Designing an antibody against a nitrogen starvation response protein

A tyrosine at the end of a helix marks this site on the MSMEG_0570 family nitrogen starvation response protein from Roseobacteraceae. Its ring offers a broad nonpolar face, with an isoleucine just before it and a histidine in the loop beyond. Our binder is an antibody Fv. All structures and binding effects described here are computed, not measured.

Target sequence: MPEVHFRIRWPDGAVEQCYSPSSVISQYLSAGRDYPIADFMDRTRKALTQASKRVEQIYGHPCSLALGQVRKLEQRYANGSFADTAVVACLEMSPTPHTGARS

Starting binder: VH: EVQLVESGAEVKKPGASVKVSCKASGYTSTVHSIHWVRQAPGQRLEWMGWIFHPDGSTKYSQKFQDRVTITRDTSASTAYMELSSLRSEDTAIYYCARLSATERYYGGELKFILSLYWGQGTLVTVSS VL: QSALTQPASVSGSPGQSITISCTGTSSDIGDSDKISWFQQHPGKAPKLMLYDVSNRSSGVSSRFSGSKSGNTASLTISGLQAEDEADYYCSSGLGSGTMVFGGGTKLTVL

Predicted complex (target, then binder):
């Protein structure tokens, strides 16, 4: 199952539903783990950029959803006044249905 | 499993337009592309163009770029192909084909497995 | 022309191996890894058999293999069976932009 939905909590308590078109994000984040915010940003930039490149290899077009997710996270980070030691929690990671197909 | 159902056969006069729909049901992924391919009786396959679902970007064959428009309706899981200024040589079966992929580990690498699902084809007949 | 050239027909006996060629330009074949092969039985939609030169689509028998040398791509079917009798099309560009099909090859199993 290539698509992954993941839910995070920002240091101010805000919860955000996030999307990756590739399972590569699961190599960078684990559900139930907290990350220092700079580390979280580095991991998600790498993962979502790889996801977009994989989509491009298949379809000949970069993935607007993956790049949009990066921009959304970057905007939230840039607009926040989070301390360097602030933490982002990865609350959930779920493959969009991995058996019996999505319906 | 994805099932694609195209709209019914059409009979048109020269100079008219036709719009064929391609509705997906069953398993649907957000990231996919829809190709349109036609085949005149007894002839080769001809690629007309495609649409990339996530942002609606399109590319068209040079042969058709002045007459074809491909769109999609994300809320209805439906893609459309409209061909204008019809001529008798446009008589053909028009297919939609959905390209999507899954990921699988294979020898320690994360690889793609491509799937291409086809509609049943729509016969468009252009005659006076 | 950017059309890909295939033989009009090939034939073989059950159990034999056959190869269908697909020749194009350097831009369509030689310098491209986006070579695909399609099978089409009479009255049915095409089916993707191979993509990216040699990768089999889901559910496709290992009897089907693909290769490329210079400006020629090849589809090889081993252990020929009656159900392999069909039209076969090569294509360039699936997943890279504009796509083009070859003229098709009718495979007869004798």
């Amino acid at each position: 199952m290539p698509e992954v939905h993941f839910r995070i909590r920002w240091p101010d308590g805000a919860v955000e539903q996030c999307y990756s078109p590739s399972s590569v994000i699961s190599q960078y984040l684990s559900a139930g783990r907290d990350y220092p915010i700079a580390d979280f940003m580095d991991r998600t930039r790498k993962a979502l950029t790889q996801a977009s490149k994989r989509v491009e290899q298949i379809y000949g077009h970069p993935c607007s959803l993956a790049l949009g997710q990066v921009r959304k996270l970057e905007q939230r980070y840039a607009n926040g006044s989070f301390a360097d030691t602030a933490v982002v929690a990865c609350l959930e990671m779920s493959p969009t249905p991995h058996t019996g197909a999505r319906s | 499993e994805v099932q694609l159902v195209e709209s019914g056969a059409e009979v048109k006069k020269p100079g008219a337009s036709v719009k064929v729909s391609c509705k997906a049901s069953g398993y649907t992924s957000t990231v996919h592309s829809i190709h349109w391919v036609r085949q005149a009786p007894g002839q080769r396959l001809e690629w007309m163009g495609w649409i990339f679902h996530p942002d609606g970007s399109t590319k068209y064959s040079q042969k058709f770029q002045d007459r074809v428009t491909i769109t999609r309706d994300t809320s209805a899981s439906t893609a459309y192909m409209e061909l204008s200024s019809l001529r008798s040589e446009d008589t053909a079966i028009y297919y939609c084909a959905r390209l999507s992929a899954t990921e699988r580990y294979y020898g320690g690498e994360l690889k793609f497995i491509l799937s291409l699902y086809w509609g049943q084809g729509t016969l468009v007949t252009v005659s006076s | 022309q950017s059309a890909l050239t295939q033989p009009a027909s090939v034939s073989g006996s059950p159990g034999q191996s056959i190869t269908i060629s697909c020749t194009g330009t350097s831009s369509d074949i030689g310098d491209s890894d986006k070579i695909s092969w399609f099978q089409q039985h009479p009255g049915k939609a095409p089916k993707l058999m191979l993509y990216d030169v040699s990768n089999r689509s889901s559910g496709v028998s290992s009897r089907f293999s693909g290769s490329k040398s210079g400006n020629t791509a090849s589809l090889t079917i081993s252990g020929l069976q009656a159900e392999d009798e069909a039209d076969y099309y090569c294509s360039s560009g699936l997943g890279s932009g504009t796509m083009v099909f070859g003229g098709g090859t009718k495979l007869t199993v004798l």

HC and LC mark the binder's heavy and light chains, each numbered sequentially, and residues without a prefix belong to the target. Each candidate is made from, and compared with, the best design so far, called the template. At the start, HC Val31, Ser33, Phe52 and Leu99 surround the tyrosine, Tyr59.

The first candidate, HC S33A/LC G95D, is likely a setback. In the template, HC Ser33 in CDR-H1 rests against Tyr59, and LC Gly95 in CDR-L3 forms a backbone hydrogen bond with Gly60. A charged side chain may fit poorly where backbones approach so closely, but the candidate has no reliable pose to confirm this.

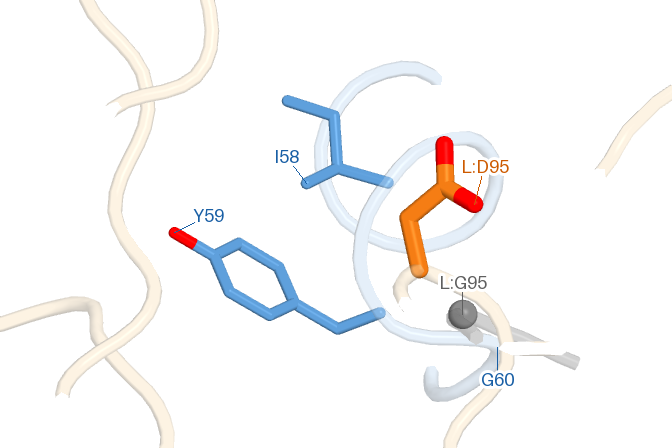
LC G95D near Ile58, Tyr59 and Gly60, with the old side chain gray, the new one orange and target residues blue. The close-ups each come from a single predicted structure, whose polar contacts are dashed; the text counts only contacts that most of the models share.

Introducing HC Y27E/F52I is predicted to strongly disfavor binding. HC Tyr27 has no steady target contact, whereas HC Phe52 in CDR-H2 lies against Val55, Tyr59, His61 and Cys63. Isoleucine may be unable to cover what the flat ring covers, although the candidate's placement is uncertain and either change could be responsible.

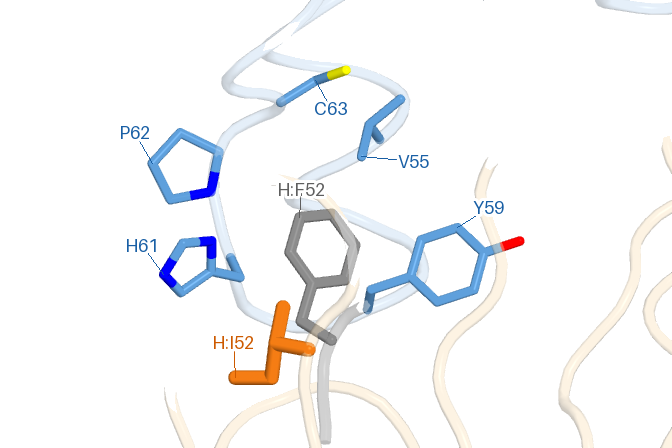
HC F52I laid onto the template's pose, with Val55, Tyr59, His61, Pro62 and Cys63.

Here HC S33Y/F52R sharply lowers predicted binding. Both positions border Tyr59 in the template. One gains a bulky ring and the other brings charge to a largely nonpolar patch, so crowding and poor solvation are plausible costs. No dependable pose emerges.

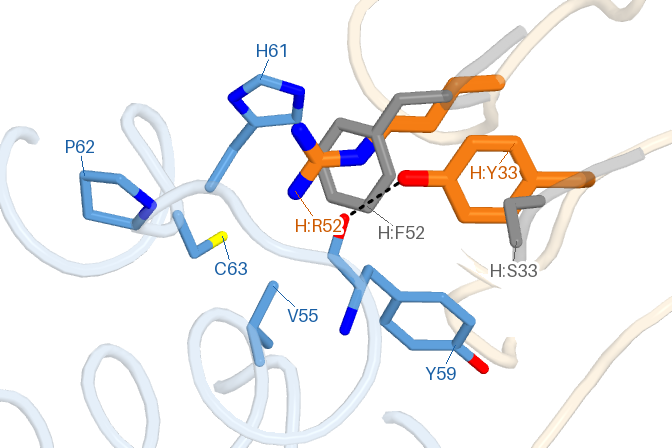
HC F52R and S33Y with Val55, Tyr59, His61, Pro62 and Cys63.

On this prediction, HC H32Y/D55R would make binding much weaker. HC His32 only grazes Tyr59, while HC Asp55 in CDR-H2 sits against Ser64. Arginine reverses the charge and needs more room, which may not suit this loop, but its contacts cannot be modeled with confidence.

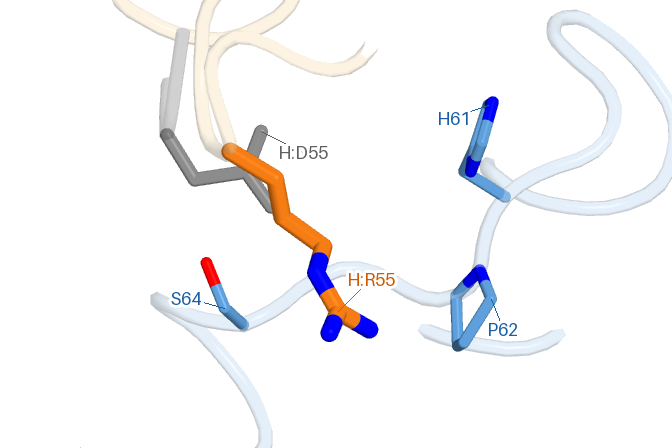
HC D55R near His61, Pro62 and Ser64.

What is modeled next is HC S57A/F112Y, and it appears to enhance binding. HC Ala57 in CDR-H2 replaces serine's hydrogen bond to His61 with nonpolar contact. In CDR-H3, HC Tyr112 stays against Ile58 but meets Gln57 in place of Arg54, and HC Leu114 leaves Ile58. A hydroxyl-bearing ring may suit this partly polar helix face, though the gain belongs to the pair. This candidate becomes the template.

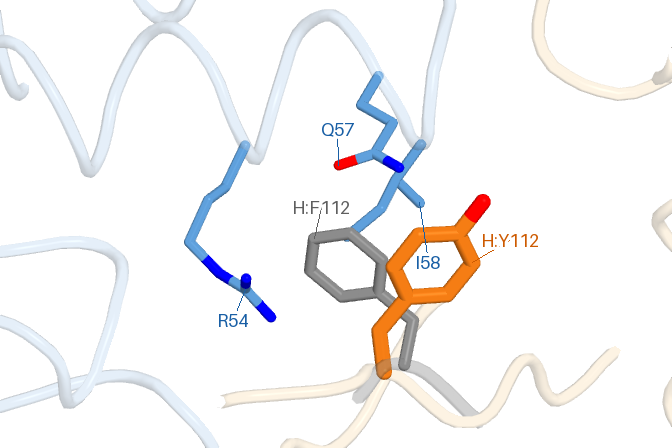
HC F112Y with Arg54, Gln57 and Ile58.

If the binder undergoes HC D55S/LC S96G, its complex with the target is expected to form less readily. In the current template HC Asp55 hydrogen-bonds to His61, while the shorter serine only brushes His61 and Ser64. LC position 96 stays marginal to Tyr59 and Gly60 either way, so the lost bond is the more evident explanation.

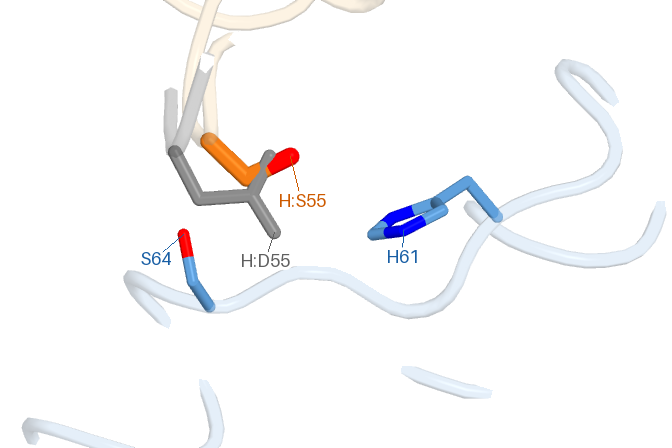
HC D55S beside His61 and Ser64.

HC D55Y/LC G95T is likely a major setback. It removes the carboxylate that bonds to His61 and adds a branched side chain where LC Gly95 meets Gly60. The resulting pose is unreliable, but both positions have now fared poorly with each replacement, suggesting a preference for aspartate and glycine.

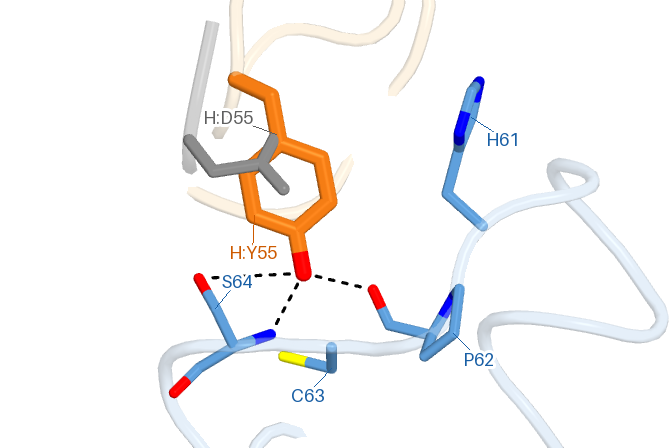
HC D55Y with His61, Pro62, Cys63 and Ser64.

HC S100N/A101I, within CDR-H3, is predicted to strongly disfavor binding. HC position 100 remains peripheral. HC Ile101 keeps alanine's contact with Ile58 and backbone hydrogen bond to Tyr59, and also presses against Tyr59. However, the pose shifts, and Arg54 loses its salt bridge to HC Glu103 along with its packing and backbone bond to HC Leu110. Added bulk may gain local contact at the expense of the loop's overall fit.

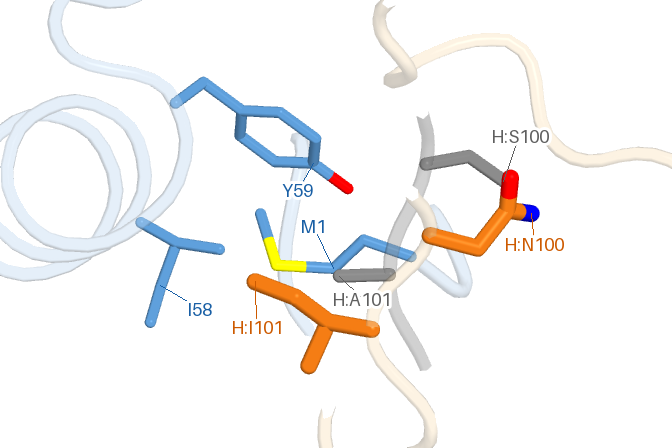
HC A101I and S100N near Met1, Ile58 and Tyr59.

Here HC S33P/A57D lowers predicted binding. Proline lies closer against Tyr59 than serine does in this template, and HC Ala101 and Lys111 gain contacts. HC Asp57 hydrogen-bonds to His61, but HC Asp55 loses its own bond there, and HC Tyr112 leaves Gln57. The neighboring aspartates may compete for the histidine, and proline may strain the backbone.

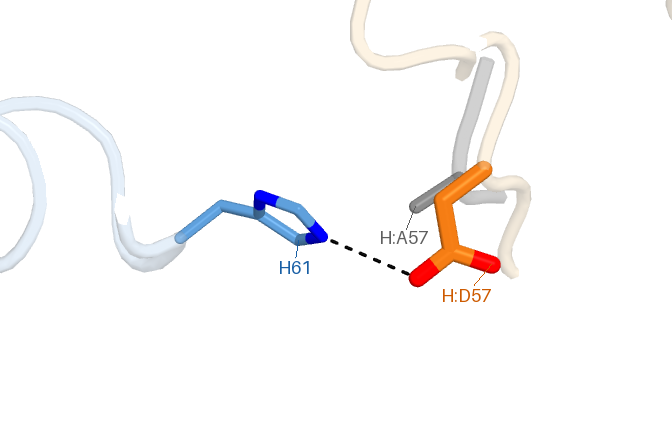
HC A57D beside His61.

On this prediction, HC V31I/E103R would make binding weaker. HC Ile31 in CDR-H1 trades Val55 for Pro21 and adds a backbone hydrogen bond to Tyr59. HC Glu103 in CDR-H3 touches Pro2, bonds to Ser22 and Ser23, and pairs with Arg54, whereas arginine retains only a bond to Ser23. HC Leu110 also loses Arg54. Putting a positive charge near Arg54 is the probable cost.

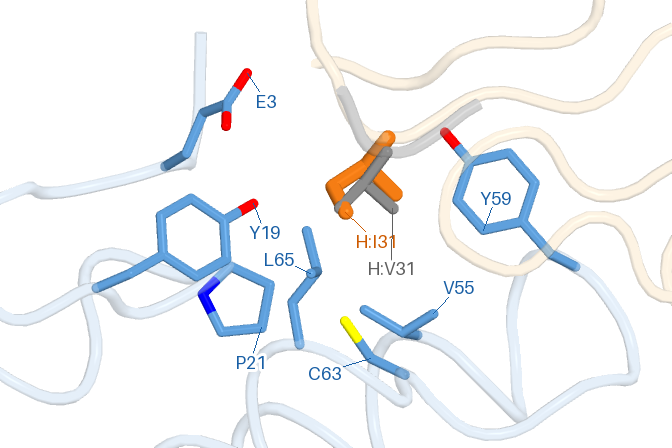
HC V31I with Glu3, Tyr19, Pro21, Val55, Tyr59, Cys63 and Leu65.

What is modeled in this case is HC S29L/Y112W, and it appears to leave binding about the same. HC Leu29 in CDR-H1 covers Met1, Pro2 and Glu3, where serine only skims Glu3. HC Trp112 keeps Ile58 and exchanges Gln57 for Arg54. Contact with a possibly mobile chain end may be worth little, or the changes may cancel. The template stays.

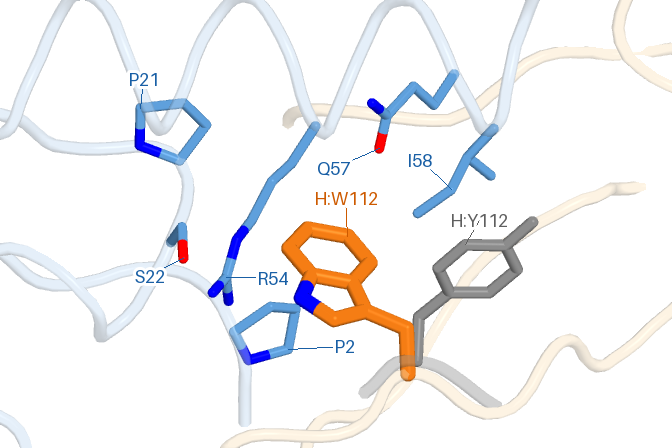
HC Y112W with Pro2, Pro21, Ser22, Arg54, Gln57 and Ile58.

If the binder undergoes HC V31I/L110I, its complex is expected to form about as readily. HC Ile31 adds Pro21 and a backbone bond to Tyr59, this time keeping Val55. HC Ile110 in CDR-H3 retains Val24 but loses Arg54, and the HC Glu103 salt bridge disappears. HC Tyr112 leaves Gln57 for Arg54 and Ser22. Gains and losses seem to balance, and neither change is kept.

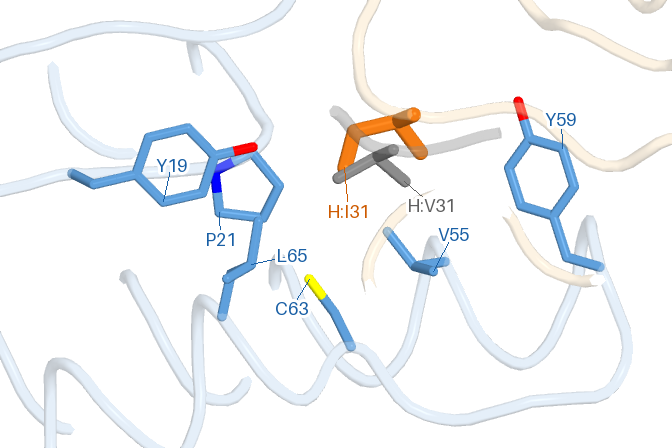
HC V31I with Tyr19, Pro21, Val55, Tyr59, Cys63 and Leu65.

HC T30L/S33T is likely an improvement. HC Leu30 in CDR-H1 preserves the backbone hydrogen bond to Glu3 and adds packing against Glu3, Tyr19 and Leu65. HC Thr33 meets Tyr59 more fully than serine, and HC Phe52 extends its contact to Pro62 and Cys63. Together, these modest additions of nonpolar surface seem to fill gaps without displacing neighbors. Both enter the template.

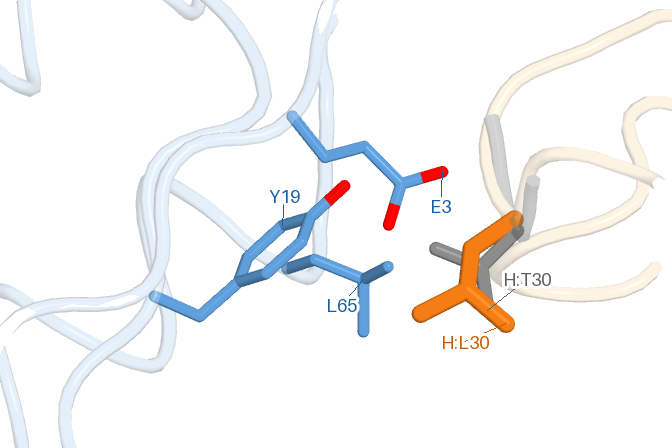
HC T30L with Glu3, Tyr19 and Leu65.

HC L30Y/F52L, within the binding region, is predicted to strongly disfavor binding. HC Tyr30 touches the same residues as leucine but loses the backbone bond to Glu3. HC Leu52 keeps Tyr59 and His61 while giving up Val55, Pro62 and Cys63, and HC Asp55 switches its bonding from His61 to Ser64. As with isoleucine and arginine, the missing ring is a plausible cause, though it is never removed alone.

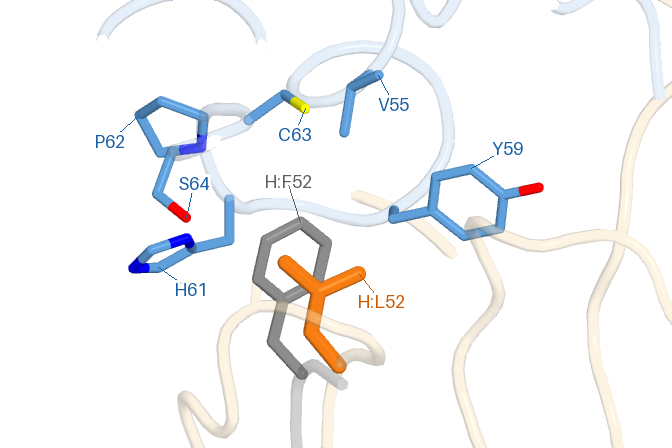
HC F52L with Val55, Tyr59, His61, Pro62, Cys63 and Ser64.

Here HC V31I/T33L lowers predicted binding. HC Ile31 adds Pro21 and backbone bonds to Glu3 and Tyr59, and HC Leu33 still touches Tyr59, yet HC Phe52 loses Pro62 and Cys63. Since HC V31I also occurs in a neutral candidate, suspicion falls on leucine, which may crowd the neighboring ring.

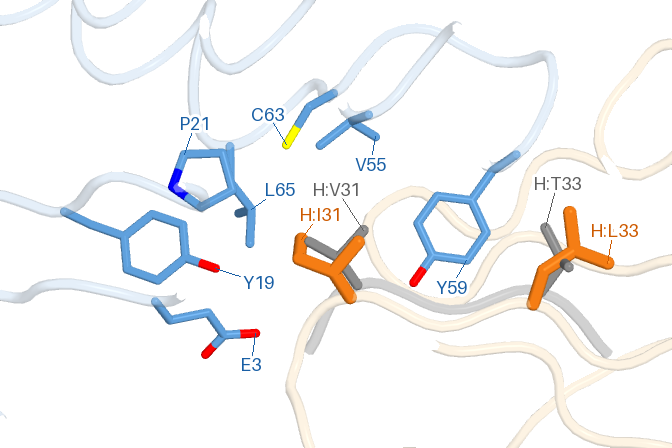
HC V31I and T33L with Glu3, Tyr19, Pro21, Val55, Tyr59, Cys63 and Leu65.

The best design overall carries HC T30L/S33T/S57A/F112Y. It is predicted to bind far better than the start, with moderate confidence in the modeled interface.

Final binder: VH: EVQLVESGAEVKKPGASVKVSCKASGYTSLVHTIHWVRQAPGQRLEWMGWIFHPDGATKYSQKFQDRVTITRDTSASTAYMELSSLRSEDTAIYYCARLSATERYYGGELKYILSLYWGQGTLVTVSS VL: QSALTQPASVSGSPGQSITISCTGTSSDIGDSDKISWFQQHPGKAPKLMLYDVSNRSSGVSSRFSGSKSGNTASLTISGLQAEDEADYYCSSGLGSGTMVFGGGTKLTVL

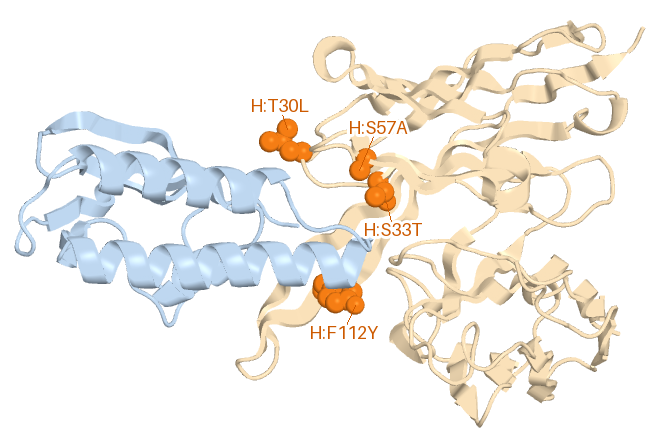
The final complex, with the target pale blue, the binder pale orange and side chains that differ from the start as orange spheres.

The predictions favor a close, mostly nonpolar fit around Tyr59 and His61: phenylalanine at HC 52, small residues such as HC Val31, Thr33, Ala57 and Ala101, and the unchanged HC Trp50 and Leu99. Leucine at HC 30 suits the Tyr19 and Leu65 patch, and an aromatic ring at HC 112 suits Ile58. Around this core, they favor HC Asp55 facing His61, HC Glu103 and Leu110 engaging Arg54, and LC Gly95 against Gly60.

Because every candidate pairs changes, these individual preferences remain inferences. The predictions argue against removing the HC Phe52 ring, reversing either acidic charge, placing a second acid at HC 57, or putting large side chains at HC 33, HC 101 or LC 95. Extra contact appears most useful when the existing interactions survive it.